A tyrosine at the end of a helix in archaeal peptidyl-tRNA hydrolase, the target here, lies within reach of both chains of an antibody Fv. Every structure and every effect on binding described below comes from computation, not from experiment.

Target sequence: MNSADDEIKFVVVVRKDLGMGVGKIAGQVGHACSTVVWENPDRVANWFKYGNQKKAILKVQSESELIEIIKKAQAYGIITTIIRDAGKTQIEPNTMTCCGFGPDYSTKLDRLTGHLKLL

Starting Fv: VH: DVQLVESGGGLVQPGGSRKLSCAASGFTSNNGAMHWVRQAPEKGLEWVAYITPQQGNTYYADTVKGRFTISRDNPKNTLFLQMTSLRSEDTAMYYCAREGEAGDSGLYVILVWGAGTTVTVSS VL: DIQLTQSPASLAVSLGQRVTISCRASESVESFGVNLLQWYQQKPGQPPKLLIYAASNLESGVPARFSGSGSGTDFSLNIHPVEEDDIAMYFCQQMLRAPLTFGGGTKLEIK

The predicted pose of the binder on its target:
Amino acid sequence: MNSADDEIKFVVVVRKDLGMGVGKIAGQVGHACSTVVWENPDRVANWFKYGNQKKAILKVQSESELIEIIKKAQAYGIITTIIRDAGKTQIEPNTMTCCGFGPDYSTKLDRLTGHLKLL
Amino acid sequence: DVQLVESGGGLVQPGGSRKLSCAASGFTSNNGAMHWVRQAPEKGLEWVAYITPQQGNTYYADTVKGRFTISRDNPKNTLFLQMTSLRSEDTAMYYCAREGEAGDSGLYVILVWGAGTTVTVSS
Amino acid sequence: DIQLTQSPASLAVSLGQRVTISCRASESVESFGVNLLQWYQQKPGQPPKLLIYAASNLESGVPARFSGSGSGTDFSLNIHPVEEDDIAMYFCQQMLRAPLTFGGGTKLEIK
């Protein structure tokens, strides 16, 4: 009954600069989703119950751009879930590939990430 | 240096329509969401609507939902409020406002305001 | 909807005195230790101007005689010493979730 327009969603910001294929991106986003549920069961309850697990997948073109958003998330009181992958070939081990933000109110997340483009 | 200028206000009959515009200039980035906030004569501030800069997600106050539409034209740096089914209760000064970073905090809040444009709904 | 109740609705004080304006939210506006509550000043004939963000932080260019405090549901704006330039309406505002809401306002006058 509170804000009918303010849906609960989870935002994942993906590093497009890494050139990951679609299957790899899907796997990394899946990691973000499973990790936030595992680590934050109380916080995700409303996302499941009322938010229908709504997700938005956005992109950035550099690690520094993603790190800046992660640092700013603290100012909004938004949970971050950093996903790193162990590169296999030329990619350094423990490379940050994406980060999840929330789950949280959409208007709040949009103030943090609303300037980014969809993947 | 930064500026928001509203236009399109005026007198309108109940049930009528009106479209407000807000021209933005002097901003170095397009990262801030934009809002309409209104203030009835001798009353407080009422948030009306908000739109995100890139994705175009929109949010409305319950009092205007279904009657008002916020939109933006990013190439022209212009914000709009299309109002329909106007009521006497919609009589107000309408402010255009833009979010910006408060201090060096990383938090975006409503920061820059225009001077407003008045809509009067009267028979 | 998160309702913000300000008190008093108006007051008149002498120059140099201390003013405290209260803002009470119908539910907590705190998110992980961050109170998403702002204070705005609106001088006669002007648009609002940001004074305080996140309950207690002073915006750039705002005089140090303004301060904010509180958390969760109870917040205060303090002005000391009051100066003639402070004649204005004052509004609290929450940005935890839509609909975004303002308090009803407090009118400050000088005796």

Numbering runs sequentially along each chain, not by an antibody scheme. Antibody residues are marked heavy or light, and all others belong to the target.

That tyrosine, Y76, and its neighbours meet CDR-H3 and CDR-L1. CDR-H2 follows the target from S106 to K117, while CDR-L3 touches D6, Y105, T107 and R111. Each design is made from and compared with the reference, meaning the best design so far, which at first is the starting Fv.

The first design makes heavy L107Y in CDR-H3, and predicted affinity decreases. The leucine rests against A75 and Y76, whereas the tyrosine keeps only A75. Neighbouring heavy Y108 gains packing with Y76 and a hydrogen bond to K72, but these apparently do not make up for the leucine's fit. The edit is dropped.

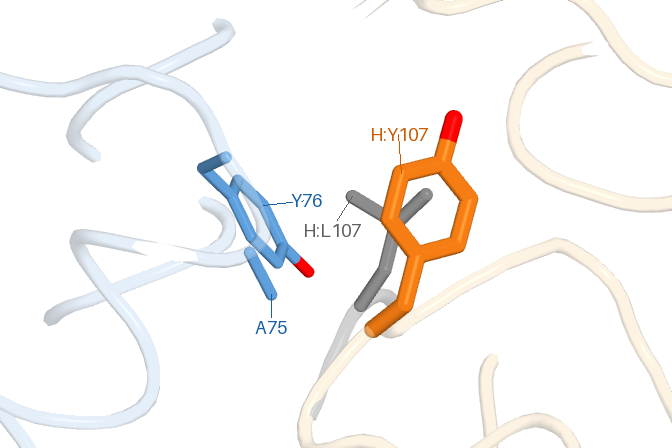
Heavy L107Y beside A75 and Y76, with the old side chain gray, the new one orange and target residues blue. Each close-up shows one of several predicted models, with close polar atoms joined by dashes; the text counts only contacts that most of the models share.

Combining heavy N31F in CDR-H1 with heavy L107I decreases predicted affinity sharply. The phenylalanine touches H115 as the asparagine did, the isoleucine retains A75 and Y76, and heavy Y108 gains a hydrogen bond to K72. These contacts do not explain the loss, and neither edit can be singled out.

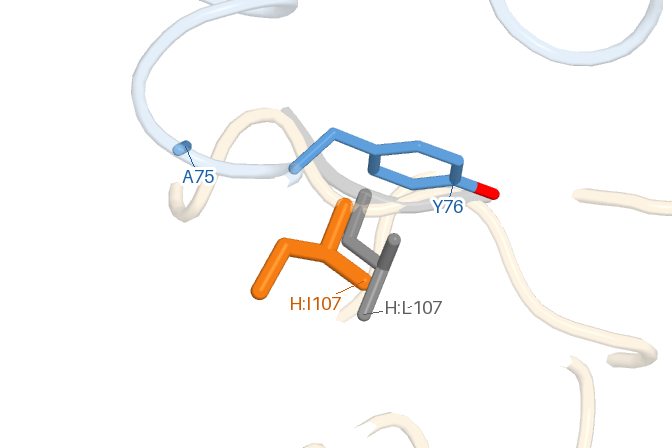
Heavy L107I with A75 and Y76.

With light S31I in CDR-L1, predicted affinity falls steeply. The serine hydrogen-bonds to K108 and the backbone of G77, while the isoleucine only grazes its surroundings. A hydrocarbon side chain cannot stand in for a hydroxyl between polar partners, which probably accounts for the cost.

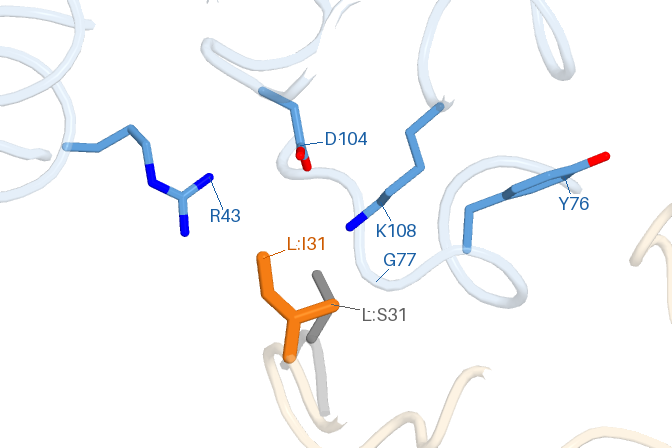
Light S31I among R43, Y76, G77, D104 and K108.

Heavy Q54Y in CDR-H2 and light L96Y in CDR-L3 together leave predicted affinity about the same. Heavy Y54 lies against G114 and H115 but loses the glutamine's backbone hydrogen bond to G114 and its reach to L116 and K117. Light Y96 merely brushes Y105, against which the leucine packed. Heavy N31 and heavy P53 also lose contact, while light L36 gains Y76. The contacts do not show why these losses cost so little, and the reference stands.

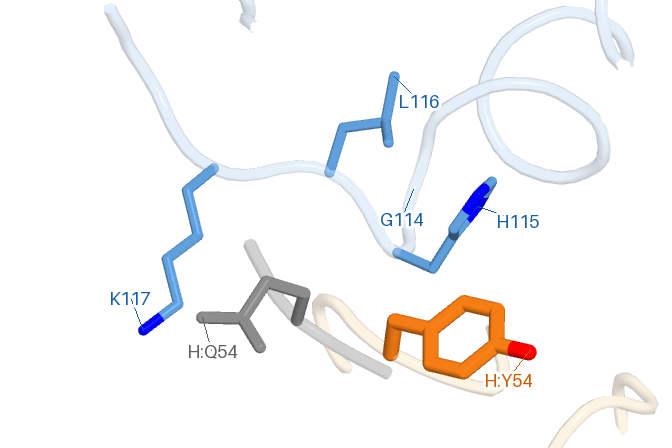
Heavy Q54Y along G114, H115, L116 and K117.

The next design pairs light V34F with light L36T in CDR-L1 and shows a large decrease in predicted affinity. The valine spans A75, Y76 and G77, but the larger phenylalanine touches only Y76. The threonine loses the leucine's contact with K108. Light S31 gives up its bond to G77, and heavy K65 exchanges a salt bridge with D5 for contact with M1, suggesting that the pair disturbs how the whole Fv sits.

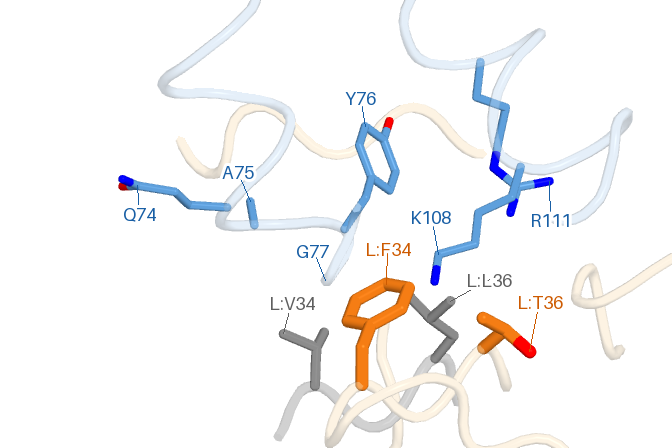
Light V34F and light L36T near A75, Y76, G77 and K108.

Heavy Y108V in CDR-H3 plus light A98M in CDR-L3 greatly decreases predicted affinity. In the reference, both positions bond through their backbones, heavy Y108 to Y76 and light A98 to D6 and T107. The edited Fv cannot be placed reliably on the target, so there are no new contacts to read. Methionine may crowd a close approach, but removing the aromatic ring could matter as much.

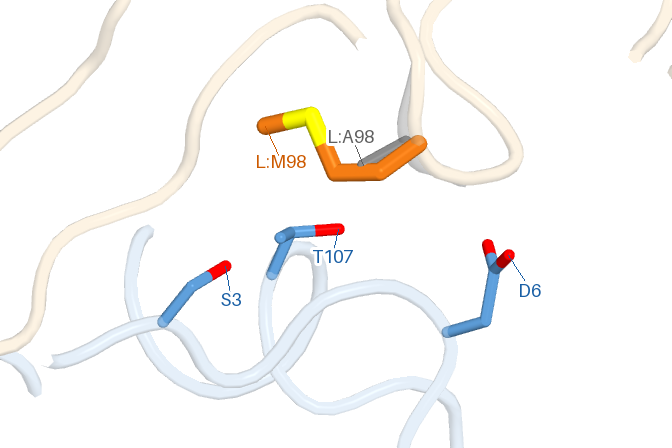
Light A98M with S3, D6 and T107.

Light L96E, made alone, increases predicted affinity. The leucine's packing against Y105 gives way to a salt bridge with K108. That pairing seems to outweigh both the nearby negative charge of D104 and the loss of the bond from light S31 to G77. The earlier tyrosine at this position offered the lysine no opposite charge. This design becomes the reference.

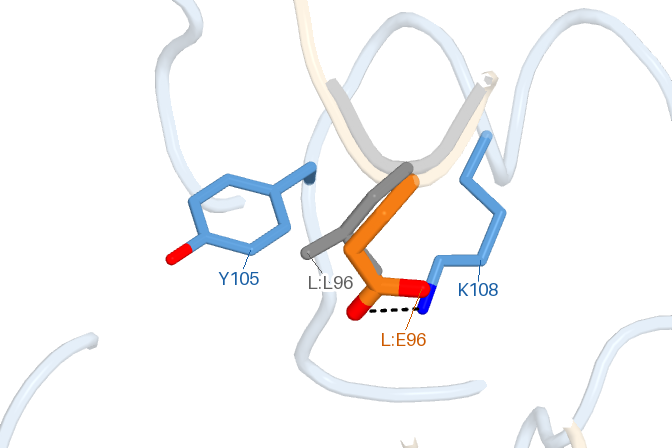
Light L96E beside Y105 and K108.

Adding heavy Q54E and heavy Y59R, both in CDR-H2, raises predicted affinity. The glutamate preserves the glutamine's backbone bond to G114 and its packing from H115 to K117. The arginine trades the tyrosine's contacts with S106, T107 and D110 for a salt bridge to E7 and a hydrogen bond to S106, and heavy Y50 now bonds to D110. Each new charge sits near an opposite one, so either could help. Both edits are carried forward.

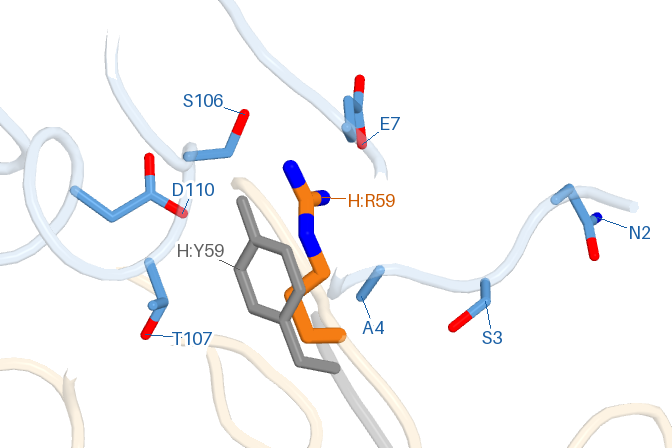
Heavy Y59R near E7, S106, T107 and D110.

After heavy S105T in CDR-H3, predicted affinity is essentially unchanged. Serine and threonine alike make only glancing contact with A75, so the added methyl group probably has little to act on. The reference keeps its serine.

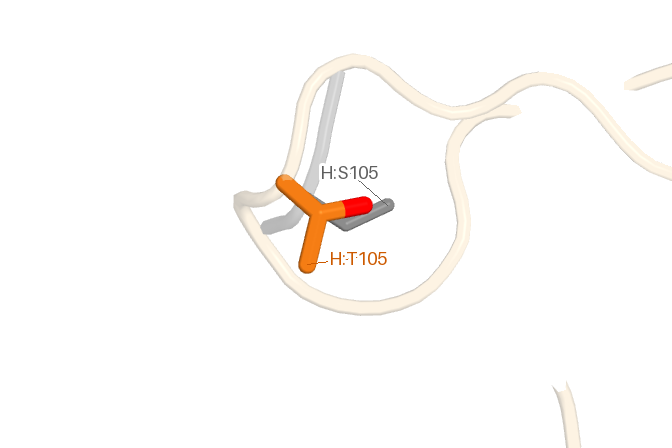
Heavy S105T, with no target residue near enough to draw.

A design with heavy T52S in CDR-H2 and light A98L loses a great deal of predicted affinity. The threonine sits against D110 and G114, whereas the serine, one methyl smaller, holds neither. The leucine presses on D5 and T107, which the alanine only skims in this reference. Heavy Y50 also loses D110, and heavy N31 loses H115. Lost packing in one loop or added bulk in the other could be responsible, and neither edit is kept.

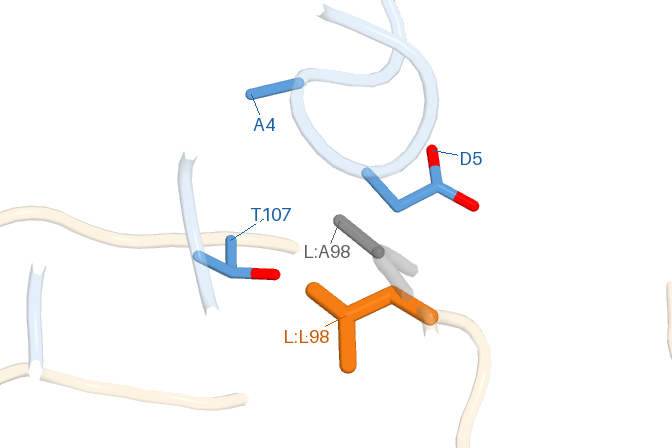
Light A98L next to A4, D5 and T107.

Heavy G106F in CDR-H3 lowers predicted affinity. The glycine's backbone hydrogen bond to Y76 is replaced by packing of the new ring against K72, and light-chain gains at Y105 and T107 do not rescue the design. Glycine can adopt backbone angles that other residues resist, and the loop may need that freedom here.

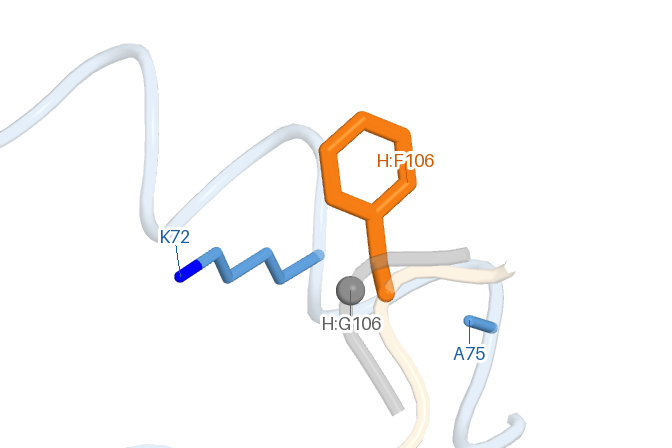
Heavy G106F with K72 and A75.

When the reversion heavy R59Y accompanies heavy E99D in CDR-H3, predicted affinity holds about level. The tyrosine recovers T107 and D110 at the expense of the E7 salt bridge, and the aspartate pairs with R111 as the glutamate did. Heavy Y50 moves its bonding from D110 to the backbones of T107 and R111. The edits could be individually neutral or could cancel, and the reference stays as it is.

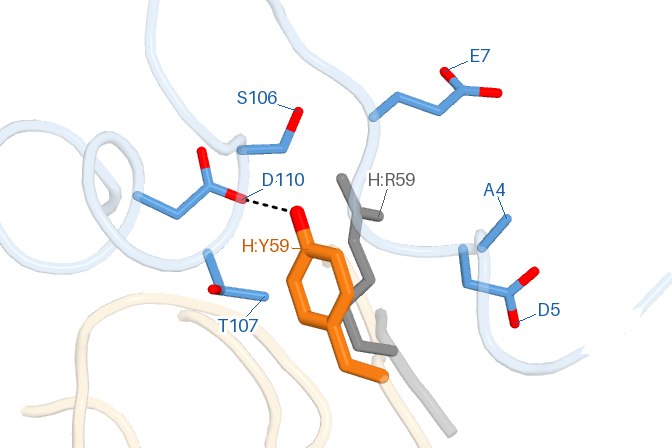
Heavy R59Y among D5, E7, S106, T107 and D110.

Heavy Y50R in CDR-H2 brings a large decrease in predicted affinity. The tyrosine lies across T107, D110 and R111 and hydrogen-bonds to D110, while the arginine design yields no trustworthy model of the complex. Although arginine could in principle pair with D110, it removes the ring and may put positive charge beside R111, either of which could explain the result.

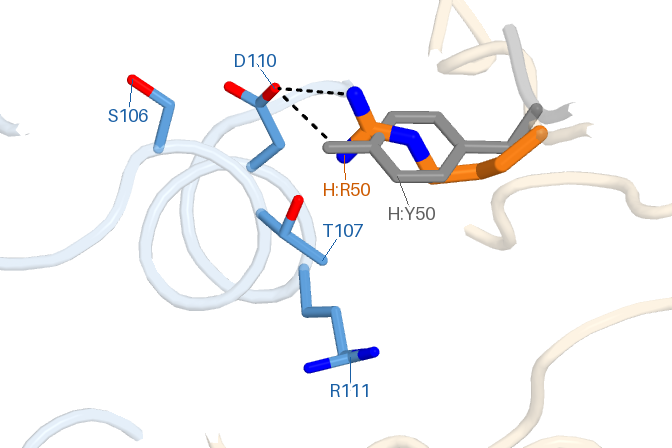
Heavy Y50R with S106, T107, D110 and R111.

With heavy E99D on its own, predicted affinity increases. Both acids pack against R111 and form a salt bridge with it, and heavy Y50 stops touching that arginine, so the contacts offer no clear cause. Perhaps the shorter, less flexible side chain holds the pairing at lower cost. The edit joins the reference. Because it brought no gain alongside heavy R59Y, arginine appears preferable to tyrosine at heavy 59.

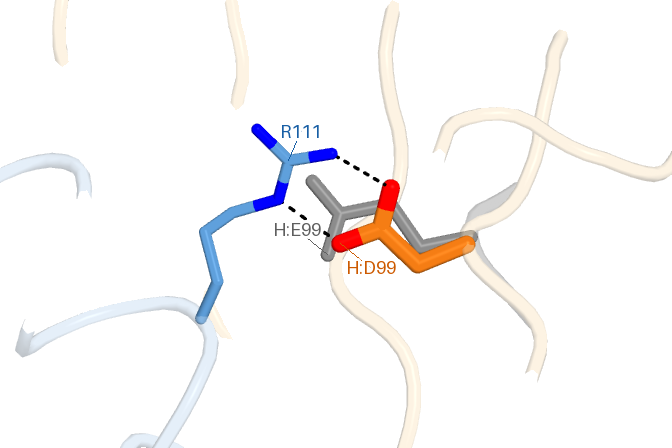
Heavy E99D beside R111.

Heavy S105K together with light F32Y in CDR-L1 decreases predicted affinity. The lysine, like the serine, hardly reaches A75. The phenylalanine covers R43, G77 and I79, but the tyrosine retains only R43, and some packing against K108 and R111 is lost elsewhere. A hydroxyl may be poorly suited to the surface by I79, though the lysine's charge cannot be ruled out. Both edits are dropped.

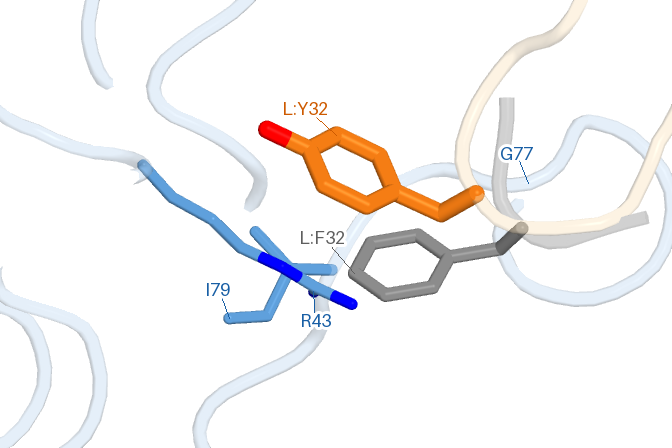
Light F32Y near R43, G77 and I79.

Pairing light F32D with light R97H in CDR-L3 makes no appreciable difference to predicted affinity. The aspartate gives up I79, keeps G77 and forms a salt bridge with R43, while the histidine touches D6 and Y105 as the arginine did. The new charge pair may offset lost packing, here and at T107, K108 and R111. The reference is retained.

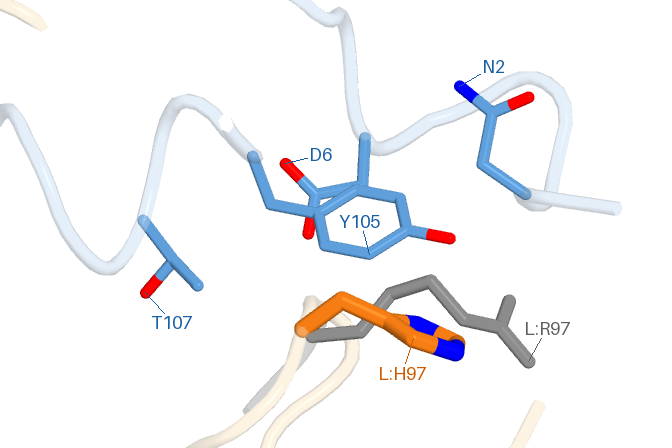
Light R97H with N2, D6, Y105 and T107.

The best design overall carries heavy Q54E, heavy Y59R, heavy E99D and light L96E. Its predicted affinity is far above that of the starting Fv, and its interface is modelled with confidence, including salt bridges from heavy E54 to K117 and from heavy R59 to D6 as well as E7.

Best design: VH: DVQLVESGGGLVQPGGSRKLSCAASGFTSNNGAMHWVRQAPEKGLEWVAYITPEQGNTRYADTVKGRFTISRDNPKNTLFLQMTSLRSEDTAMYYCARDGEAGDSGLYVILVWGAGTTVTVSS VL: DIQLTQSPASLAVSLGQRVTISCRASESVESFGVNLLQWYQQKPGQPPKLLIYAASNLESGVPARFSGSGSGTDFSLNIHPVEEDDIAMYFCQQMERAPLTFGGGTKLEIK

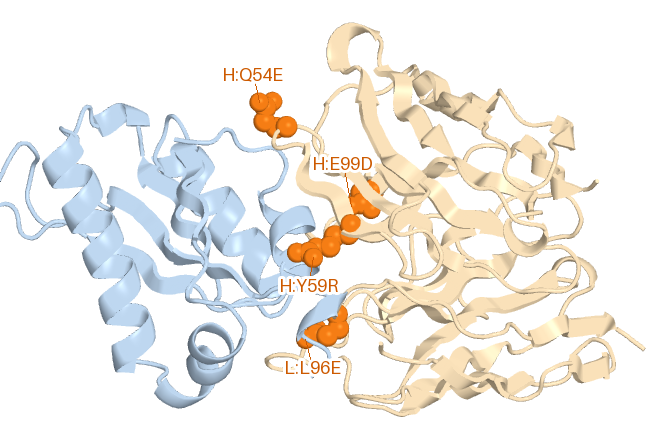
The whole final complex, with the target pale blue, the Fv pale orange and side chains that differ from the start as orange spheres.

Against this target, the predictions favor complementary charges added to an otherwise preserved fit. The clearest cases are glutamate at light 96 facing K108 and aspartate at heavy 99 facing R111. Arginine at heavy 59, by D6 and E7, has indirect support, while glutamate at heavy 54 suits K117 but is never tested alone.

Around those charges, the predictions favor keeping tyrosine at heavy 50 over T107 and D110, a small hydrogen-bonding serine at light 31 by K108, leucine at heavy 107 against A75 and Y76, and glycine at heavy 106. Paired edits argue less directly for retaining threonine at heavy 52, valine at light 34, leucine at light 36 and alanine at light 98. Light 32 appears to accept phenylalanine or aspartate beside R43, and heavy 105 has little to grip. What the predictions disfavor is replacing a polar anchor with hydrocarbon, putting arginine at heavy 50, or adding bulk where the loops already lie close to Y76 and T107.